Nanobody mutations at the surface of the ribosomal processing protease Prp

The target was the ribosomal processing cysteine protease Prp from unclassified Mycoplasmatales, possibly represented here by a single domain. The site comprised a helical face, neighboring strands and nearby loops. All structures and outcomes were computed, with effects on binding inferred from modelled complexes rather than measured.

Target sequence: MTCLLYKLDKKNNFQCITIKGHANYTKTKKDIVCAAISAITNGTVNFLQLHYENDCKIYYQSANISIYPLNNNFECQLCLRLMFYQLENIANFYPDYLKISNTQIFERVT

Starting nanobody sequence: QVQLVESGGGLVQAGGSLRLSCAASERISSFYAMGWFRQAPGKEREFVAAIRWLDGYTDYADSVKGRFTISRDNNKNTISLQMNSLKPEDTAVYYCAAGKSSGNQRKEEYYDHWGQGTQVTVSS

The predicted pose of the binder on its target:
């Protein structure tokens, strides 16, 4: 199961998003859902790295991707909100594959 | 620990209105969703309404849709339930709930924190 952990600031901007866990690969319906999660996540991350590298920092650890906005750039926050909304739809239809949690605890990556 | 405190309950005649509020001991922006449940005497607690914090998306039980409105107030750090066109069958203890995670917000298991409840009584 994949977990998305997020934290908001006082203005409801994302302070951090961490996407944790490997998808279990099978040749069933589970593979399709995990592929959708990966496509949304990697598509957004790749776009931010190419176009907003000074506005967001992205860290890779084994099975985790962490996204840290460095400022409240509107375009970066909009991309993250779109990614969040798409993943939220998956979590609501497929709760066994993706859990989204608001959290106060993140490891610092500086 | 998170504390939720309901207020605004009372006695009201059928066709009347009440506004419930729920105050939280921590910022309501730290939750994924908050909601209202109710329990009538001799019945199981049932879902009434829920709101997701980030986008304000709302969901309602069919029995209250169009009569009840859930809302959030960032400045007061509260959620509210505006109850209009009240009926005797709305008589119950109303509970505020808050959860930090996604899932089926109509089910109690997706809420981590609960208030003590406020009585709403609708007379004929």
């Amino acid at each position: 199961m994949t977990c998305l952990l997020y934290k908001l600031d006082k203005k409801n901007n994302f302070q951090c998003i961490t996407i944790k866990g490997h998808a279990n690969y099978t040749k069933t319906k589970k593979d399709i859902v995990c592929a959708a999660i990966s496509a949304i996540t990697n598509g957004t991350v790749n776009f931010l790295q190419l176009h907003y590298e000074n506005d967001c920092k992205i860290y890779y650890q084994s099975a985790n991707i962490s996204i840290y906005p460095l400022n409240n750039n509107f375009e970066c926050q909009l991309c993250l909100r779109l990614m969040f909304y798409q993943l939220e739809n998956i979590a609501n239809f497929y709760p066994d594959y993706l859990k989204i949690s608001n959290t106060q605890i993140f490891e610092r990556v500086t | 620990q998170v504390q939720l405190v309901e207020s605004g309950g009372g006695l009201v005649q059928a066709g009347g209105s009440l506004r419930l509020s729920c105050a939280a001991s921590e910022r309501i922006s730290s939750f994924y969703a908050m909601g209202w449940f109710r329990q009538a005497p001799g019945k199981e607690r049932e879902f009434v309404a829920a709101i997701r914090w980030l986008d304000g998306y709302t969901d309602y039980a069919d029995s209250v849709k169009g009569r009840f409105t859930i809302s959030r107030d960032n400045n007061k750090n509260t959620i509210s339930l505006q109850m209009n066109s009240l009926k005797p069958e709305d008589t119950a203890v109303y509970y505020c709930a808050a959860g930090k995670s996604s899932g089926n917000q109509r089910k109690e298991e997706y809420y981590d924190h609960w208030g003590q409840g406020t009585q709403v009584t609708v007379s004929s």

Residues were numbered sequentially along each chain, without an antibody numbering scheme. Each trial applied mutations to the parent, the best design up to that point, and was compared with it. The starting nanobody used all three binding loops: CDR1 reached target Y6, E88, I100 and N102, CDR2 lay against the helix and the region around target L8 and F14, and the CDR3 backbone paired with target I100 and N102.

Trial 1 changed S to N at position 29 and Y to E at position 110, and was predicted to bind better. Binder N29 kept the serine's backbone hydrogen bond to target N102 and added bonds to target N12 and the D9 backbone, plausibly through the longer reach of its amide. Binder R27 also settled against target K10. Position 110 made no steady contact in either form, making N29 the likelier contributor. Both mutations were carried forward.

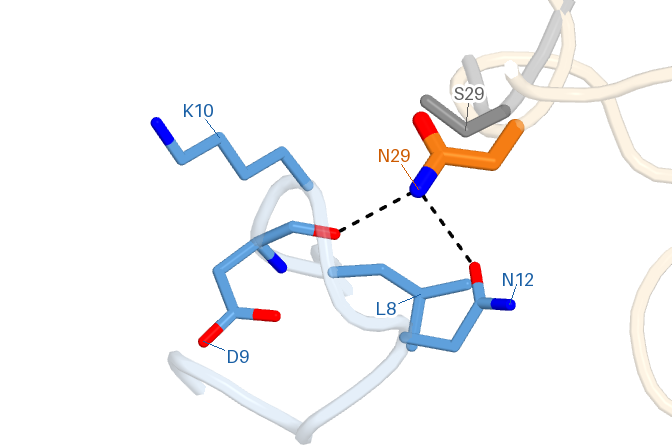
S to N at position 29 beside target L8, D9, K10 and N12, with the old side chain gray, the new one orange and target residues blue. Throughout, dashed lines are the polar contacts of just the one model drawn; a bond that most other predictions lack is treated as absent in the text.

Trial 2 changed Y to R at position 57 and K to R at position 100, and ranked about the same. In CDR2, R57 only grazed target Y85, where the tyrosine had made no steady contact. In CDR3, R100 preserved the backbone bond to target N102, which needs no particular side chain. The parent was retained.

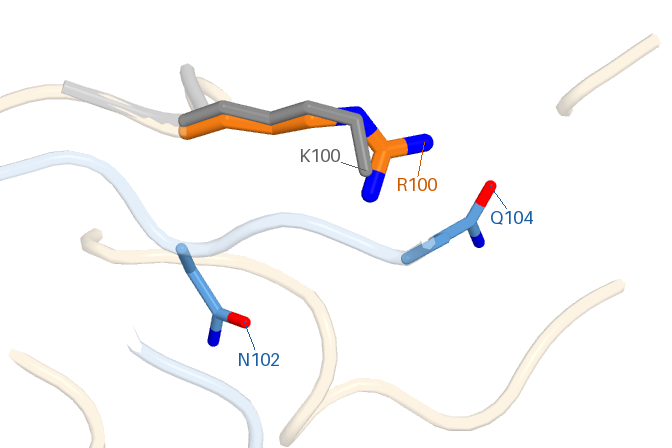
K to R at position 100, with target N102 and Q104.

Trial 3, R to I at position 27 and S to R at position 101, was a far poorer predicted binder. The nanobody adopted a different pose: I27 lay on target Y59 instead of K10, and R101 left target K99 and S101 for N46, Q49 and L50. An arginine beside target K99 may have been electrostatically unwelcome in the original pose.

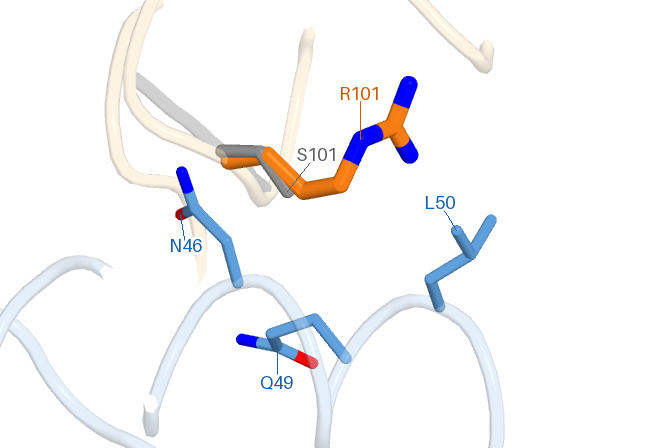
S to R at position 101, with the old binder laid onto the new pose near target N46, Q49 and L50.

Trial 4 introduced R to W at position 27 and S to F at position 102, which were predicted to impair binding greatly. Binder W27 still rested on target K10. Binder F102 kept the backbone pairing with target I100 and reached A91 and N92, but lacked the serine's additional hydrogen bond to the I100 backbone. Binder Y32 also lost contact with I100, suggesting that the ring crowded this spot.

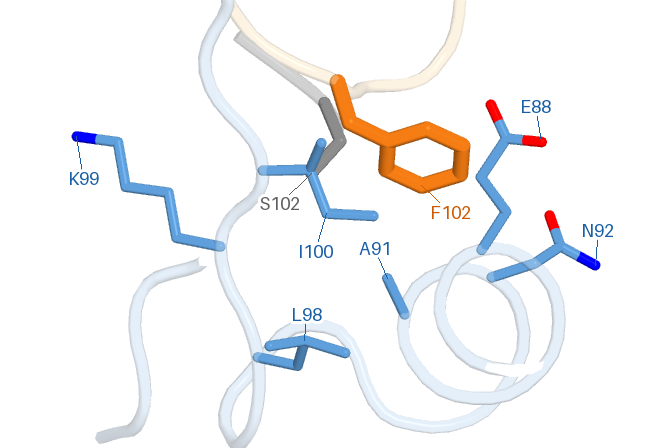
S to F at position 102, with target A91, N92 and I100.

Trial 5 combined R to D at position 27, S to Y at position 101 and S to D at position 102, and ranked far worse. Binder D27 formed a salt bridge with target K10, and D102 maintained the bonds to target I100. Binder Y101 lost the hydrogen bond to target S101 and the contact with K99. These modest shifts did not explain so large a decline.

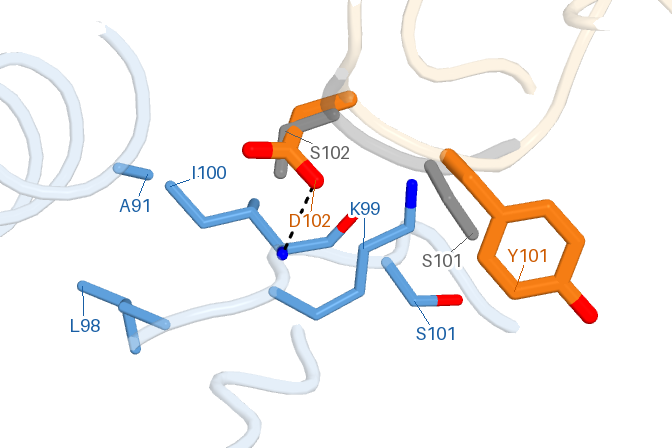
S to D at position 102 and S to Y at position 101, with target K99, I100 and S101.

Trial 6 changed Y to H at position 32, D to Y at position 55 and S to A at position 101, and was computed to be strongly unfavorable. The complex could not be modelled with confidence, leaving the cause open. In the parent, binder Y32 had lain against target Y6 and I100 and hydrogen-bonded to E88, a role that the shorter histidine might not fill.

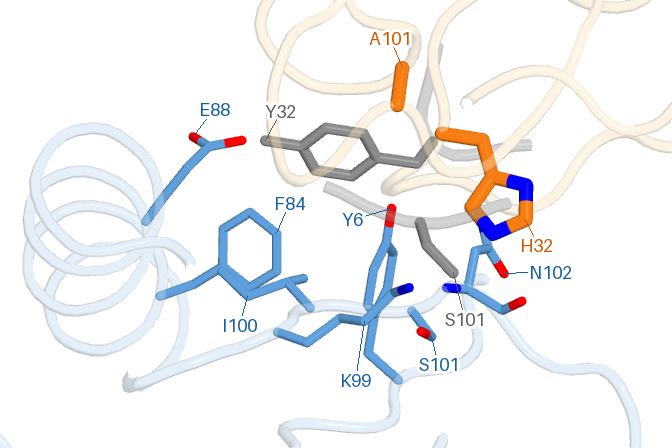
Y to H at position 32 and S to A at position 101, laid onto the earlier pose near target Y6, E88, I100 and S101.

Trial 7 changed D to T at position 55, Y to R at position 57 and G to T at position 99, and was predicted to improve binding. Binder D55 had placed a negative charge near target E88, whereas neutral T55 hydrogen-bonded to it and packed against F84 and Y85. Binder R57 formed a salt bridge with E88 and hydrogen bonds to Y85 and N89, while binder R52 traded its E88 salt bridge for a bond to target N92. Binder T99 made no steady contact. Since R57 had done little in trial 2, removing the neighboring acid may have allowed it to engage. This variant became the parent.

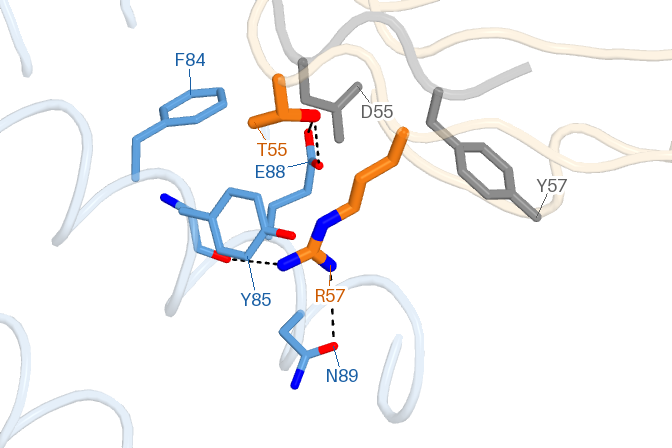
D to T at position 55 and Y to R at position 57, with target F84, Y85, E88 and N89.

Trial 8, K to R at position 100 and D to E at position 112, was computed to be neutral. Binder R100 added contact with target Q104 to no evident benefit, and neither acid at position 112 engaged the target steadily. The parent stayed in place.

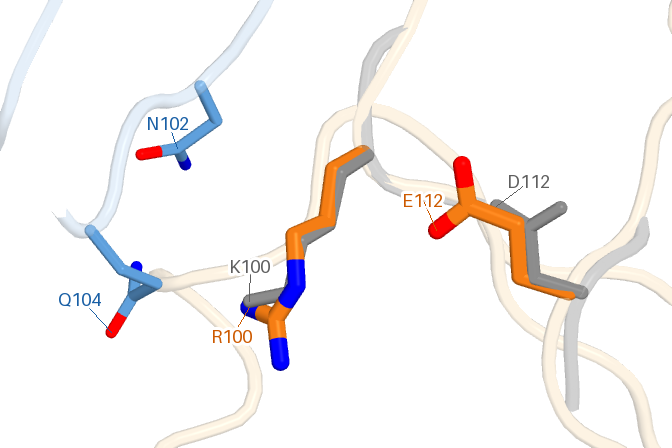
K to R at position 100 and D to E at position 112, with target N102 and Q104.

Trial 9 paired K to R at position 100 with S to D at position 101, and left predicted binding essentially unchanged. Binder R100 held the same backbone bond, and D101 formed a salt bridge with target K99 while still hydrogen-bonding to target S101. The added charge pair did not suffice to replace the parent.

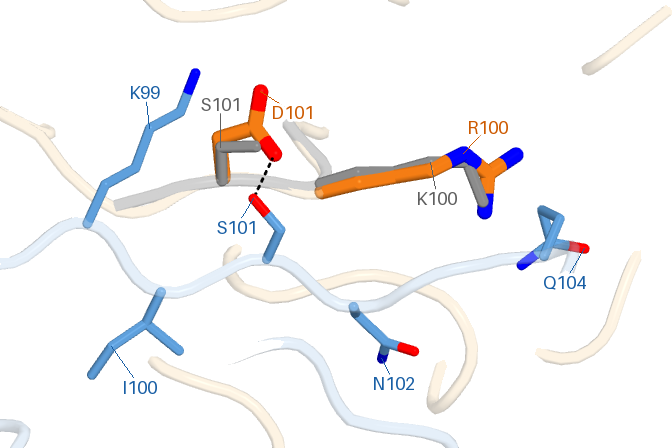
S to D at position 101 and K to R at position 100, with target K99, S101, N102 and Q104.

Trial 10 changed R to L at positions 52 and 57 and S to G at position 102, and was predicted to bind far worse. Binder L52 lost the bond to target N92, and L57 only brushed the helix, with none of the arginine's polar bonds. Binder G102 retained just the backbone pairing with target I100, and binder Y32 no longer bonded to E88. Leucines appeared poorly matched to this polar part of the helix, although the glycine may have shared the cost.

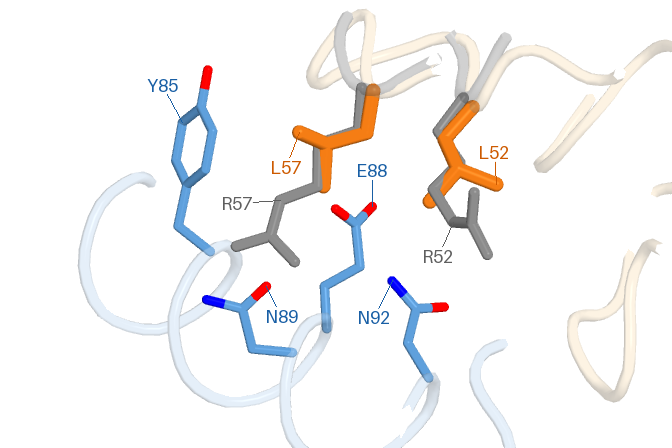
R to L at positions 57 and 52, with target Y85, E88, N89 and N92.

Trial 11 introduced N to E at position 29, T to K at position 55 and S to M at position 102, and ranked far worse. No reliable pose emerged. All three replaced residues had hydrogen-bonded to the target, and each replacement was longer, but their effects could not be separated.

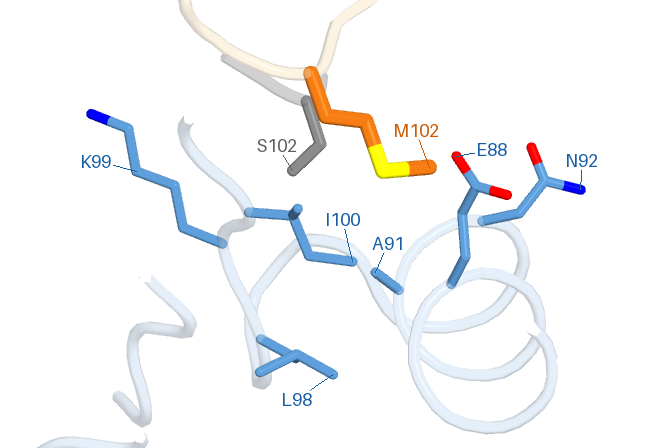
S to M at position 102, with target A91, N92 and I100.

Trial 12, K to S at position 100 and S to I at position 102, was a poorer predicted binder. Both backbone pairings survived, but I102 lost the serine's packing and extra bond to target I100. Binder N29 also lost its bonds to target D9 and N12, and R27 left K10. New packing by binder Y32, L54 and R57 apparently did not compensate.

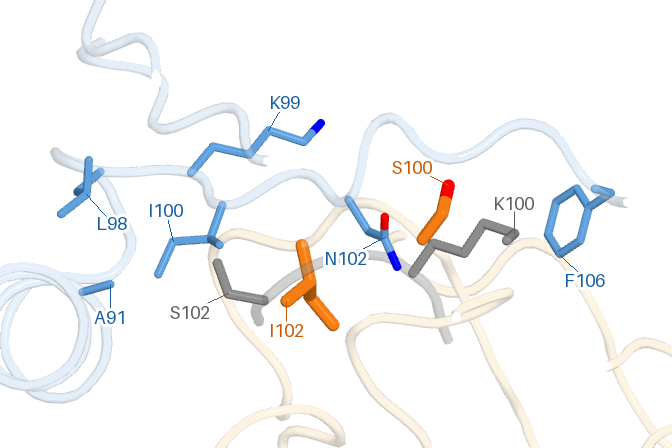
S to I at position 102 and K to S at position 100, with target K99, I100 and N102.

Trial 13 changed S to D at position 30, R to V at position 52 and R to N at position 57, and ranked level with the parent, which was kept. Binder D30 gained a hydrogen bond to target Q104, while V52 lost the bond to N92 and Y32 the bond to E88. Binder N57 hydrogen-bonded to target Y85 and E88, suggesting that a neutral polar group could stand in for the salt bridge.

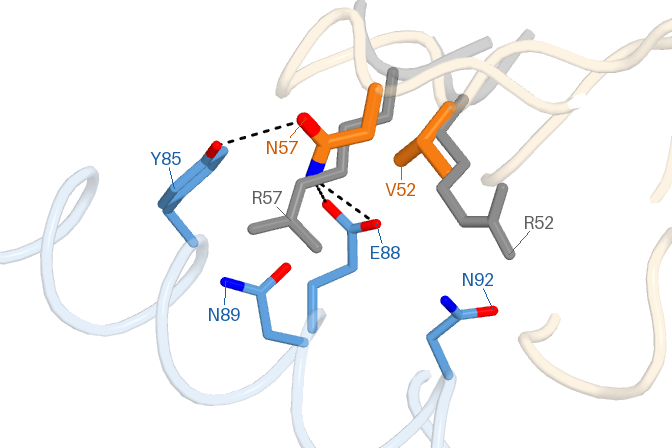
R to N at position 57 and R to V at position 52, with target Y85, E88, N89 and N92.

Trial 14 combined W to I at position 53, K to R at position 100 and S to E at position 101, and was a better predicted binder. Binder I53 gave up the tryptophan's hydrogen bond to target N12, against which binder L54 now packed. Binder R100 touched target Q104, and E101 formed a salt bridge with K99 while packing on it and on target S101. Comparison with trial 9 pointed to the longer acid, the isoleucine or both. All three mutations were carried forward.

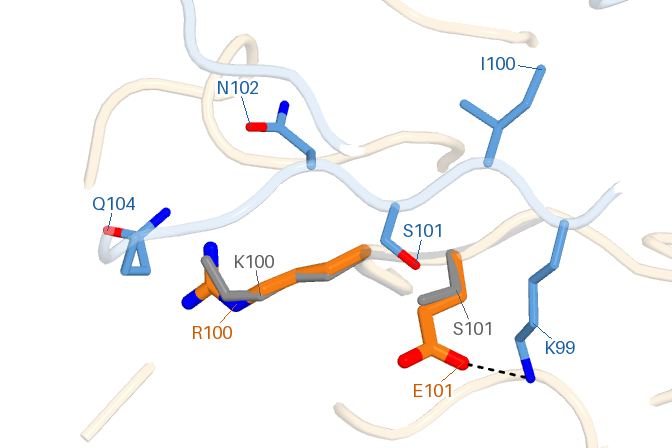
S to E at position 101 and K to R at position 100, with target K99, S101, N102 and Q104.

Trial 15 changed R to K at position 52, R to Y at position 100 and E to L at position 101, and was computed to be unfavorable. Binder K52 reproduced the arginine's contacts. Binder Y100 lost target Q104, and L101 lost the packing and salt bridge with target K99, probably the more important loss.

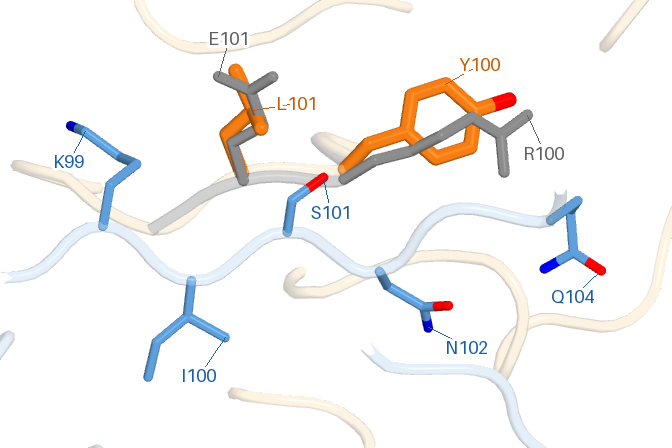
R to Y at position 100 and E to L at position 101, with target K99, S101, N102 and Q104.

Trial 16 introduced N to S at position 29, L to I at position 54 and R to F at position 100, and was predicted to bind worse. Binder S29 lost target L8 and the D9 backbone bond, and binder F31 lost its backbone bond to N102. Binder I54 remained among target L8, F14 and F84, exchanging N12 for Y6. Wider packing by F100 on target I105 and R108, and new bonds from binder R27 to D9 and N12, did not rescue the variant.

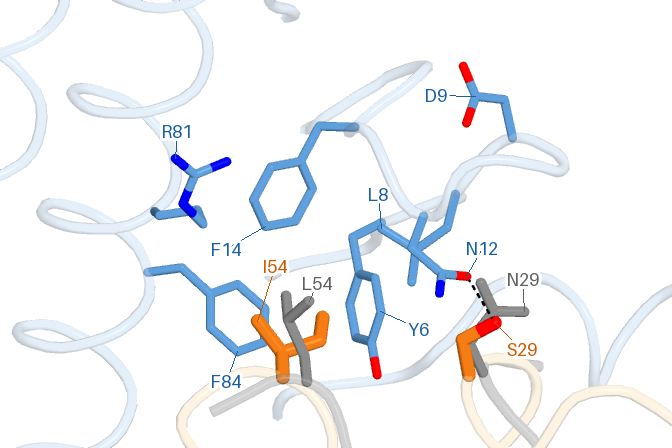
L to I at position 54 and N to S at position 29, with target L8, D9, N12, F14 and F84.

Trial 17, with R to Y at position 57, R to K at position 100 and S to G at position 102, was predicted to impair binding. Binder Y57 touched only target N92, giving up the E88 salt bridge and N89 bond. Binder K100 lost Q104, G102 kept only its backbone pairing, and Y32 lost its bond to E88. Because lysine and arginine at position 100 had seemed interchangeable, the other two mutations were the likelier causes.

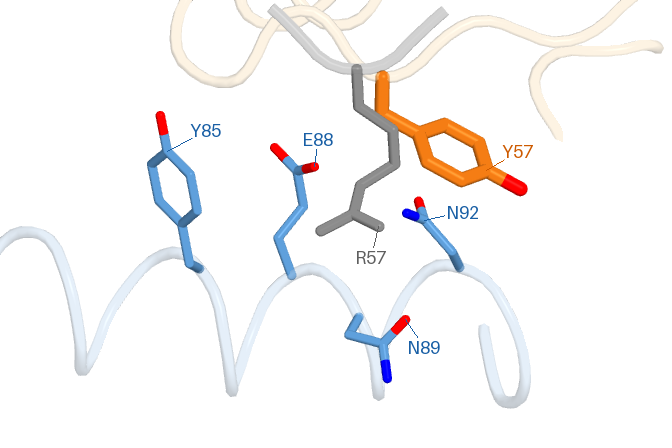
R to Y at position 57, with target Y85, E88, N89 and N92.

Trial 18 changed N to H at position 29, F to H at position 31 and R to D at position 57, and was a far poorer predicted binder. Binder H29 packed on target L8 and N12 but lost the bonds to D9 and N12, while H31 kept its backbone bond. Binder D57 replaced the salt bridge to target E88 with a nearby like charge, which probably repelled it.

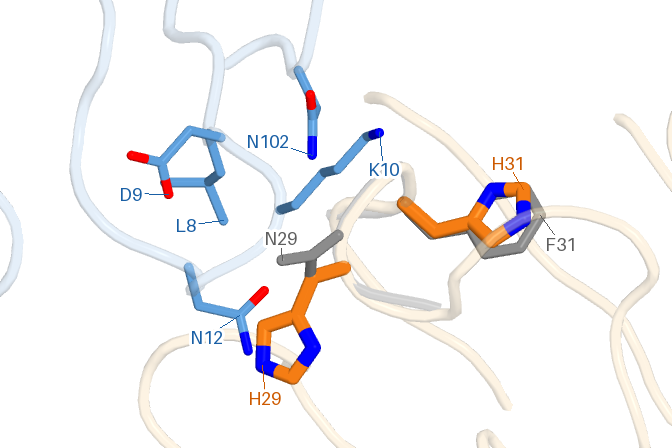
N to H at position 29 and F to H at position 31, with target L8, D9, N12 and N102.

Trial 19 changed N to S at position 29, R to Y at position 57 and E to S at position 101, and ranked worse. These returns to the starting residues removed contacts with target L8, D9 and K99 and left binder Y57 without a steady partner. Binder R52 regained its salt bridge with target E88, apparently too little to offset those losses.

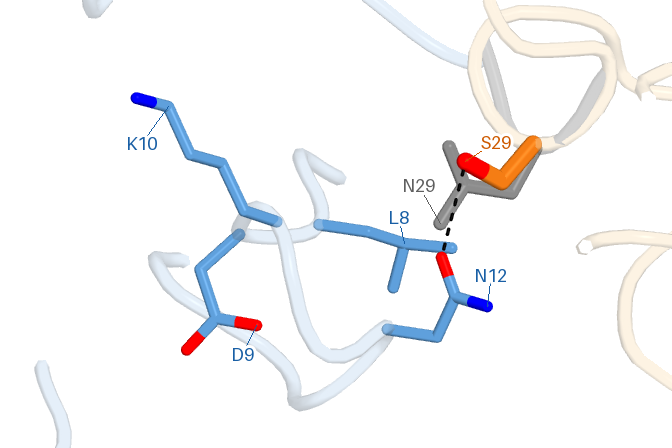
N to S at position 29, with target L8, D9, K10 and N12.

The best design was that of trial 14, which had a confidently modelled interface and was predicted to bind far better than the start. It carried N29, I53, T55, R57, T99, R100, E101 and E110.

Final nanobody sequence: QVQLVESGGGLVQAGGSLRLSCAASERINSFYAMGWFRQAPGKEREFVAAIRILTGRTDYADSVKGRFTISRDNNKNTISLQMNSLKPEDTAVYYCAATRESGNQRKEEEYDHWGQGTQVTVSS

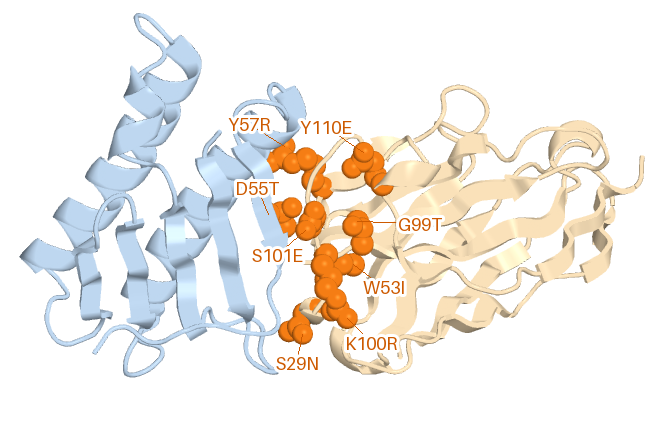
The whole final complex, with the target pale blue, the binder pale orange and side chains that differ from the start as orange spheres.

Although no mutation was tested alone, the predictions favored a consistent pattern. Along the target strand, they favored backbone bonds from binder positions 29 to 31, 100 and 102, with glutamate at 101 facing target K99 and a small hydroxyl-bearing serine at 102. Every variant that replaced this serine ranked worse, as did those with arginine, tyrosine, alanine or leucine at 101. Position 100 accepted lysine or arginine.

Elsewhere, the predictions favored asparagine at binder position 29 for target D9 and N12, tyrosine at 32 among target Y6, E88 and I100, and leucine at 54 on the hydrophobic patch of target L8, F14 and F84. Around target E88, they favored neutral threonine at binder position 55 together with arginine, or possibly asparagine, at 57. They argued against acids at 55 or 57, and against leucine or tyrosine at 57, where the helix offered polar partners.